# Nanobody substitutions against a polymerase beta nucleotidyltransferase domain

A helical valine, touched by several binder side chains, lay at the heart of this site on a polymerase beta nucleotidyltransferase domain-containing protein from the Bacteroidota/Chlorobiota group. All structures and binding outcomes here were predicted, with no experimental affinity data behind them.

Target sequence: MDAILKNKIRGFFKDKPVLKAYLFGSHANGTSAQNSDIDILVELDHSQPIGLKFVRMQLELEELLNSKVDLVTARSLSKYILPEVERKKELIYER

Starting nanobody: DVQLVESGGGLVQPGGSLRLSCAASESLDDDEFLAWYRQGPGEQRELVAVIEGDGSTLYADSVKGRFTISRDNAKNMVYLLMSNLRPEDTAVYYCNRFNGDPWGQGTQVTVSS

Predicted starting complex, target first:
């Protein structure tokens, strides 16, 4: 993923209830196909209610990046893929 | 595999109403977001409405004030009540968990004179 796109993601998360964000999947490996999802793993700031703000963040990111975004947490990942994601993920935002 | 079966679509006049239903083959988790999506001719699938287990909802701007999502956890059902329908609402409507896979066959809604 190029630096311009990463900077957009960093700016987006500054005012969100997110502590860390990671890129994973094909965009992290540099082998992205056209129309592939941008896969983002987030660690949420639960010091405040999240709820549907999570859904809204994904929708706003899709508009900002003009791409399909798959926003996930470690809890939502399959236990079968979580170890590989944790090993290969790239930190792109930290509060 | 969890199956979600959509129903309730049909042909309706502009200004009319329909209620779509979504039956899940397994119990729905209270912590999950459930959603209705739609895909119009030649368009990408778009989110229409989301409901959380506590009843909180989110709607696409294009349907706010006209559509109502609800759920009945005892029956493992999700509903979409559509009112004041417009030709632009013509689409195949899908029910799923937010960011879920796989997709069902959907239910066709056609709004036409």
């Amino acid at each position: 993923m190029d630096a311009i796109l990463k900077n957009k993601i960093r700016g987006f998360f500054k005012d969100k209830p997110v502590l860390k964000a990671y890129l994973f999947g094909s965009h992290a490996n540099g082998t992205s196909a056209q129309n592939s999802d941008i896969d983002i793993l987030v660690e949420l700031d639960h010091s405040q209610p999240i709820g549907l703000k999570f859904v809204r963040m994904q929708l706003e990111l899709e508009e900002l990046l003009n791409s399909k975004v798959d926003l996930v947490t470690a809890r939502s990942l399959s236990k079968y893929i979580l170890p590989e994601v944790e090993r290969k993920k790239e930190l792109i935002y930290e509060r | 595999d969890v199956q979600l079966v959509e129903s309730g679509g049909g042909l309706v006049q502009p200004g009319g109403s329909l209620r779509l239903s979504c039956a899940a083959s397994e119990s729905l988790d209270d912590d999950e977001f459930l959603a209705w999506y739609r895909q119009g001719p030649g368009e990408q699938r778009e989110l229409v409405a989301v409901i959380e287990g506590d009843g909180s909802t989110l709607y696409a701007d294009s349907v706010k004030g006209r559509f109502t999502i609800s759920r009945d956890n005892a029956k493992n059902m999700v509903y979409l009540l559509m009112s004041n329908l417009r030709p632009e609402d013509t689409a195949v409507y899908y029910c799923n968990r937010f960011n879920g896979d796989p997709w069902g066959q959907g239910t066709q809604v056609t709004v036409s004179s």

Numbering is sequential along each chain rather than by an antibody scheme. Substitutions were always in the binder, and each design was built on and compared with the best so far, called the template.

## D to E at position 31, E to D at 52, T to D at 57

In CDR1, D31 formed a salt bridge with target R75. In CDR2, E52 rested on target G51 and T57 grazed target L52. With these substitutions, the binder was predicted to bind better, and it became the template.

E31 had no steady contact, D52 lay against target L52, and D57 still only grazed it. The salt bridge was evidently dispensable, but the contacts did not explain the gain.

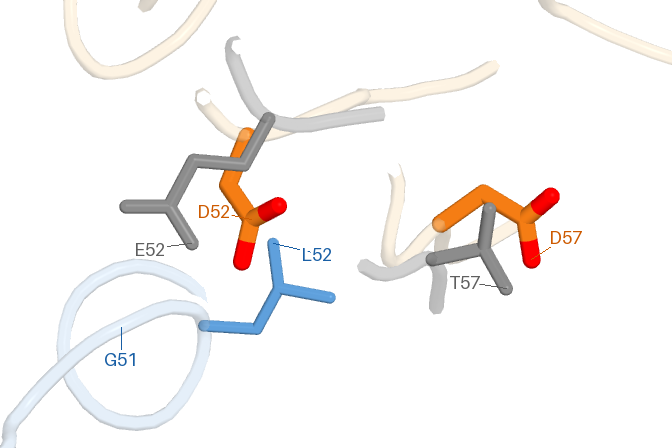
E to D at 52 and T to D at 57 beside target G51 and L52, with old side chains gray, new ones orange and target residues blue. Throughout, dashed lines are the polar contacts of just the one model drawn; the discussion ignores those that don't recur across predictions.

## D to S at position 57, L to V at 58, F to Y at 98

D57 brushed target L52, L58 packed against target R56 and L59, and CDR3's F98 against target V55 and Q58. When the substitutions were modeled, the complex was essentially unaffected, so the template stayed.

V58 added target L52 and V55, while Y98 added target F54 and a hydrogen bond to target Q58. Binder N99 lost its own bond to that glutamine, perhaps offsetting these additions.

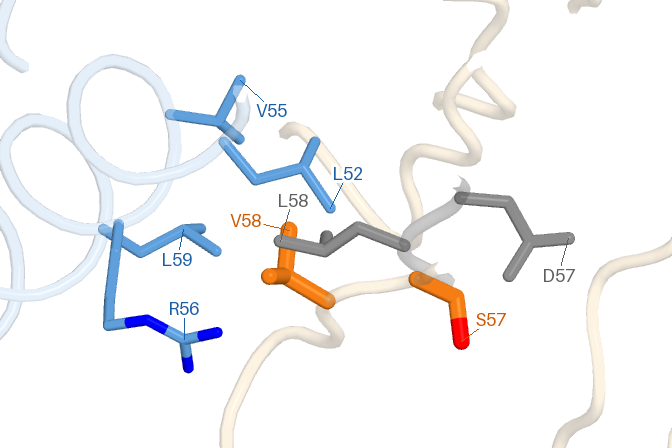
L to V at 58 and D to S at 57, with target L52, V55, R56 and L59.

## E to D at position 32, S to A at 56, F to Y at 98

E32 had no steady partner, S56 skimmed target L52, and F98 lay on target V55 and Q58. Introduced into the template, the substitutions produced a predicted loss in binding.

No reliable pose emerged. Tyrosine at 98 had been tolerated before, casting some suspicion on the other two changes.

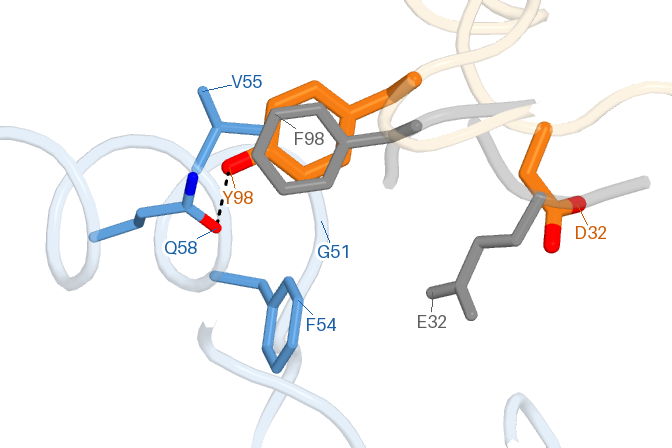
F to Y at 98 and E to D at 32, with target G51, F54, V55 and Q58.

## E to D at position 32, S to T at 56, R to L at 97

Neither E32 nor CDR3's R97 held a steady target contact, and S56 scarcely reached target L52. This design was expected to bind worse.

Its pose was uncertain. Aspartate at 32 had now featured in two losses, so a role in shaping CDR1 was possible, though unproven.

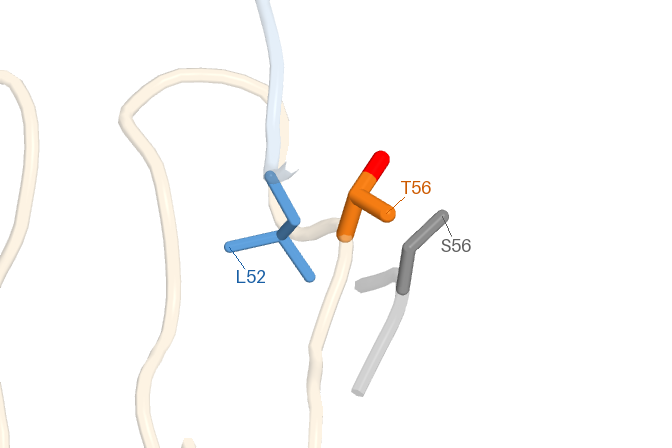
S to T at 56 beside target L52.

## D to E at position 52, S to E at 56, F to I at 98

D52 sat against target L52, S56 brushed it, and F98 covered target V55 and Q58. The modeled complex was greatly destabilized.

No dependable pose was found. Isoleucine may have been a poor replacement for a flat ring lying on the helix.

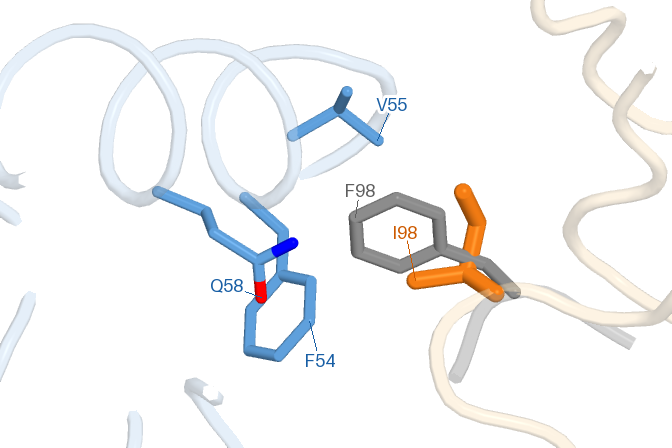
F to I at 98, with target F54, V55 and Q58.

## D to V at position 52, L to P at 58, N to Y at 99

D52 contacted target L52, L58 met target R56 and L59, and N99 hydrogen-bonded to target Q58. The substitutions produced a large predicted loss in binding.

The binder could not be placed confidently. Proline may have distorted the strand following the CDR2 turn, and tyrosine may have been too bulky at 99.

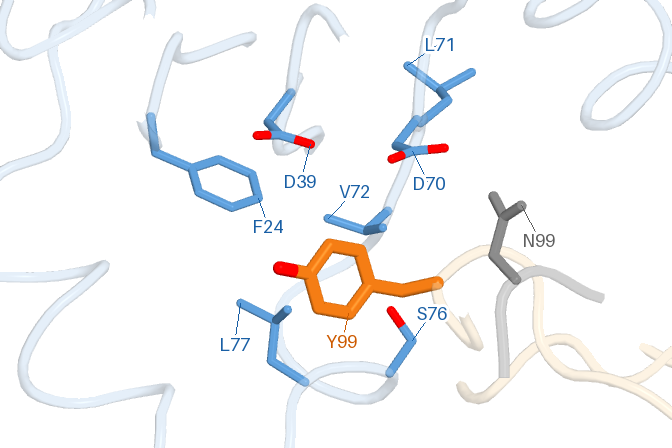
N to Y at 99, with target F24, D39, D70, L71, V72, S76 and L77.

## D to Q at position 52, S to K at 56, N to F at 99

D52 and, faintly, S56 touched target L52, while N99 bonded to target Q58. Given these substitutions, the binder was predicted to bind worse.

The pose was again unresolved. Phenylalanine cannot make the side-chain hydrogen bonds of an amide, one possible cost among three changes.

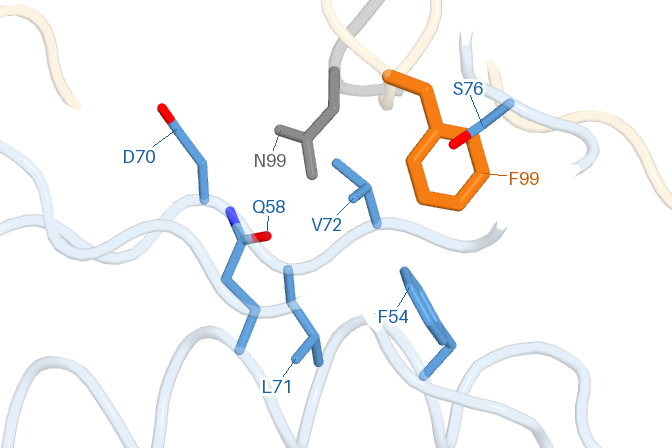
N to F at 99, with target F54, Q58, D70, L71, V72 and S76.

## L to V at position 58, F to Y at 98, N to Q at 99

L58 leaned on target R56 and L59, F98 on target V55 and Q58, and N99 bonded to target Q58. The modeled complex was greatly stabilized, and this design became the template.

V58 spanned target L52, V55, R56 and L59. Y98 packed against target F54, V55 and Q58 and hydrogen-bonded to the last, while Q99 bonded to the backbone of target L71. Binder framework residue Q44 gained hydrogen bonds to target D37 and the N35 backbone, plus packing against target K68.

V58 and Y98 had earlier brought no net gain alongside S57. The longer glutamine therefore probably mattered, reaching a strand and leaving target Q58 to the tyrosine.

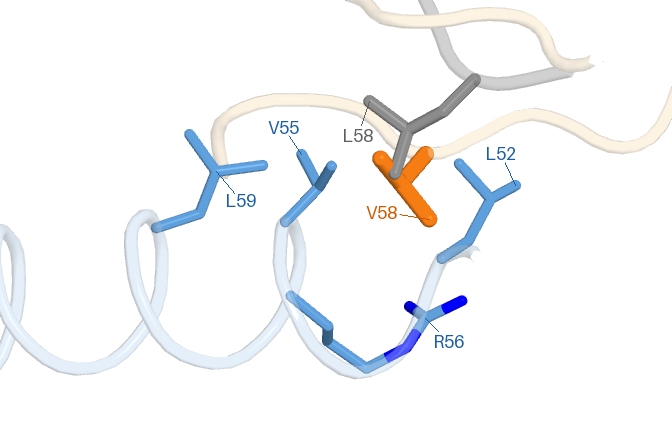
L to V at 58, with target L52, V55, R56 and L59.

## S to Q at position 56, D to Y at 57, V to I at 58

S56 grazed target L52, D57 grazed target L52 and R56, and V58 packed against target L52, V55, R56 and L59. In the template, the substitutions produced a steep predicted loss in binding.

Q56 and Y57 remained peripheral, and I58 lost target L52. The larger branched side chain may have fitted the helix less well.

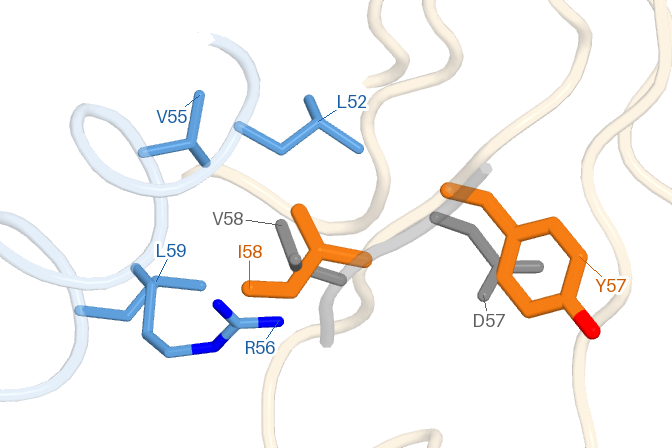
V to I at 58 and D to Y at 57, with target L52, V55, R56 and L59.

## F to Q at position 33, S to T at 56, Y to F at 59

CDR1's F33 covered target G51, L52 and V55. S56 brushed target L52, and binder Y59 brushed target L59. The design was expected to bind worse.

Q33 kept only target L52, T56 packed against that same leucine, and F59 stayed marginal. Trading a hydrophobic ring for a polar chain probably outweighed the added contact.

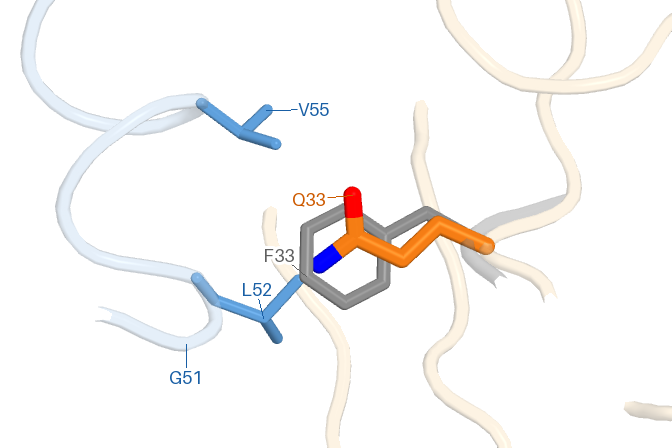
F to Q at 33, with target G51, L52 and V55.

## D to S at position 29, S to D at 56, D to T at 57

D29 had no steady contact, S56 skimmed target L52, and D57 skimmed target L52 and R56. When modeled, the complex was about as stable as before, and the template was retained.

The new residues were equally peripheral, which likely explained the tolerance, although V58 lost target L59.

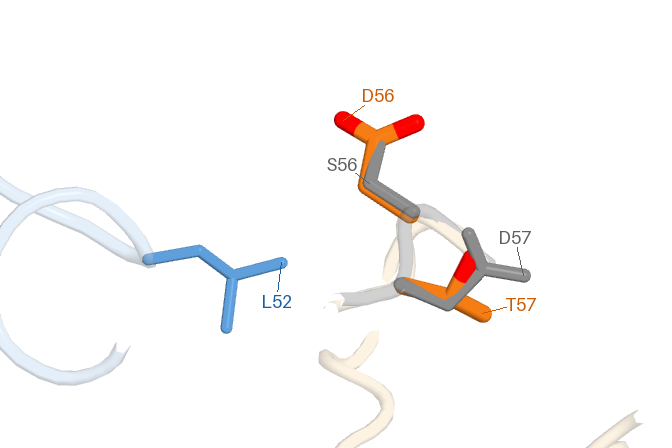
D to T at 57 and S to D at 56, beside target L52.

## S to D at position 56, D to T at 57, Q to N at 99

S56 and D57 lay at the interface's edge by target L52, while Q99 bonded to the target L71 backbone. The substitutions produced a large predicted loss in binding.

N99 only grazed target Q58 and L71, and V58 again lost target L59. The previous design had tolerated the same CDR2 changes, so asparagine was probably too short to hold the backbone bond.

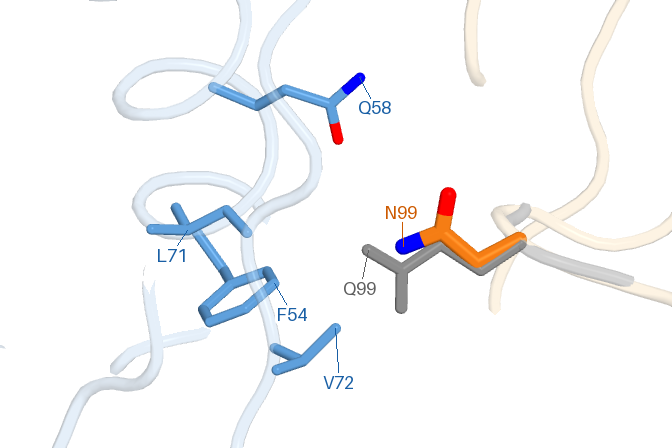
Q to N at 99, with target F54, Q58, L71 and V72.

## F to Y at position 33, V to D at 58, Y to F at 59

F33 and V58 both packed against target L52 and V55, among others, and binder Y59 skimmed target L59. The binder was predicted to bind far worse.

No trustworthy pose resulted. Aspartate at 58 would have pressed a charge against largely hydrophobic surface, a plausible penalty.

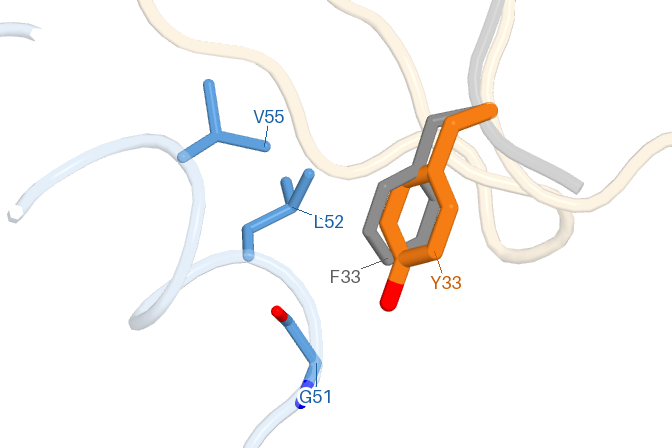
F to Y at 33, laid onto the template's pose, with target G51, L52 and V55.

## D to Y at position 52, D to S at 57, V to I at 58

D52 rested on target L52, D57 brushed target L52 and R56, and V58 spanned the helix from target L52 to L59. The modeled complex was strongly destabilized.

Its pose was uncertain. Isoleucine at 58 had accompanied a large loss before, though tyrosine at 52 could also have crowded the helix.

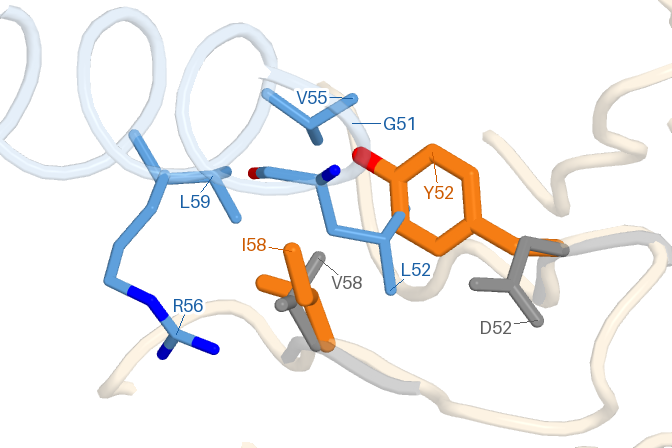
V to I at 58 and D to Y at 52, laid onto the template's pose, with target G51, L52, V55, R56 and L59.

## V to F at position 50, D to S at 52, D to G at 57

In CDR2, V50 touched target V55, D52 touched target L52, and D57 grazed target L52 and R56. The substitutions produced a sharp drop in predicted binding.

No placement was convincing. Phenylalanine may have overfilled the space by target V55, or glycine loosened the loop.

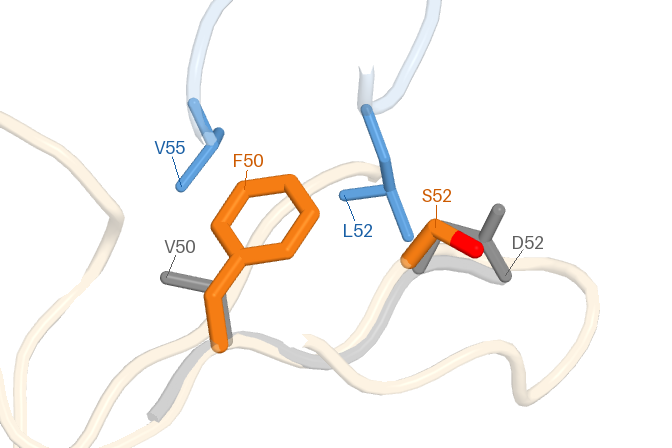
V to F at 50 and D to S at 52, laid onto the template's pose, with target L52 and V55.

## F to L at position 33, D to I at 52, Y to H at 98

F33 covered target G51, L52 and V55, and D52 met target L52. Y98 lay on target F54, V55 and Q58, bonding to the last. This design was expected to bind much worse.

It gave no reliable pose. Shrinking both aromatic side chains plausibly removed too much packing around target V55.

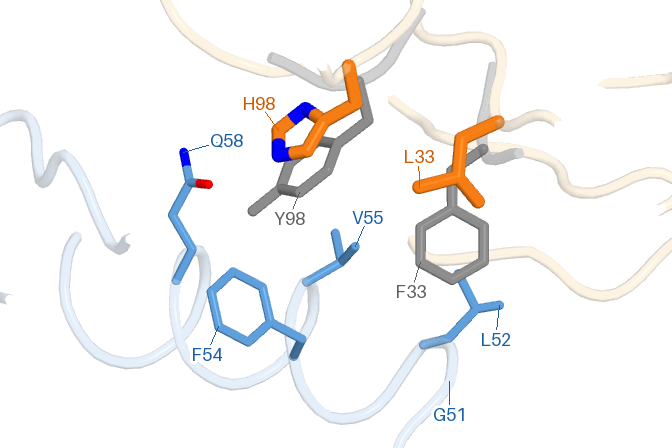
Y to H at 98 and F to L at 33, laid onto the template's pose, with target G51, L52, F54, V55 and Q58.

## F to Y at position 33, S to K at 56, Y to F at 98

F33 packed against target G51, L52 and V55, S56 grazed target L52, and Y98's contacts included its hydrogen bond to target Q58. The modeled complex was greatly destabilized.

Y33 kept only target L52, and K56 stayed marginal. F98 preserved the packing but lacked the hydrogen bond. Q99 gained a bond to target Q58, and binder Q44 lost target D37 and K68. Moving a hydroxyl from one ring to the other may have shifted the whole binder.

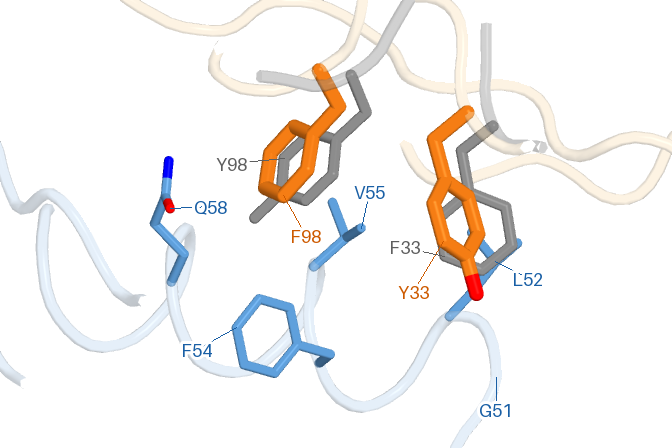
Y to F at 98 and F to Y at 33, with target G51, L52, F54, V55 and Q58.

## What the predictions favored

The best design came from the eighth set of substitutions and carried E31, D52, D57, V58, Y98 and Q99. It was predicted to bind far better than the start, with a moderately confident interface.

Final nanobody: DVQLVESGGGLVQPGGSLRLSCAASESLDDEEFLAWYRQGPGEQRELVAVIDGDGSDVYADSVKGRFTISRDNAKNMVYLLMSNLRPEDTAVYYCNRYQGDPWGQGTQVTVSS

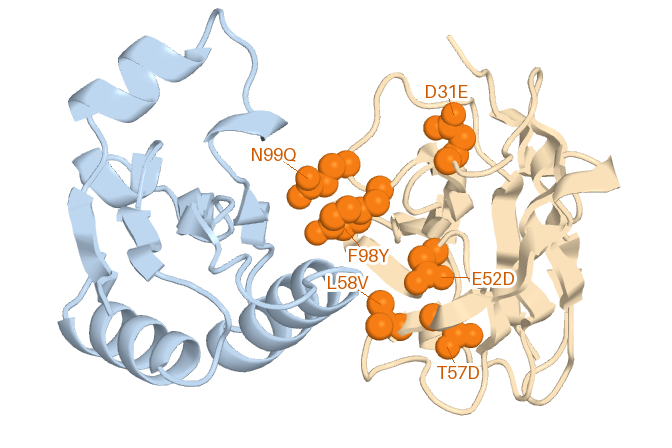
The whole final complex, target pale blue and binder pale orange, with side chains that differ from the start as orange spheres.

The predictions favored close hydrophobic packing around target V55, using phenylalanine at binder position 33, compact valines at 50 and 58, and tyrosine at 98, whose hydroxyl could bond to target Q58. Glutamine at 99 had the most direct support, apparently for its reach to the target L71 backbone. Aspartate at 52 was kept, and every design replacing it fared worse, always alongside other changes.

The binder framework also contributed: Q44 and the R45 backbone engaged the target loops, and L47 packed against target L59. Binder D61 remained near the like-charged target E63, an untested possible liability.

Positions 29, 56 and 57 tolerated small polar replacements. Although never tested singly, the changes to avoid appeared to be polar groups or a smaller side chain at 33, extra bulk at 50, isoleucine, proline or charge at 58, nonaromatic or smaller side chains at 98, and shorter or aromatic ones at 99.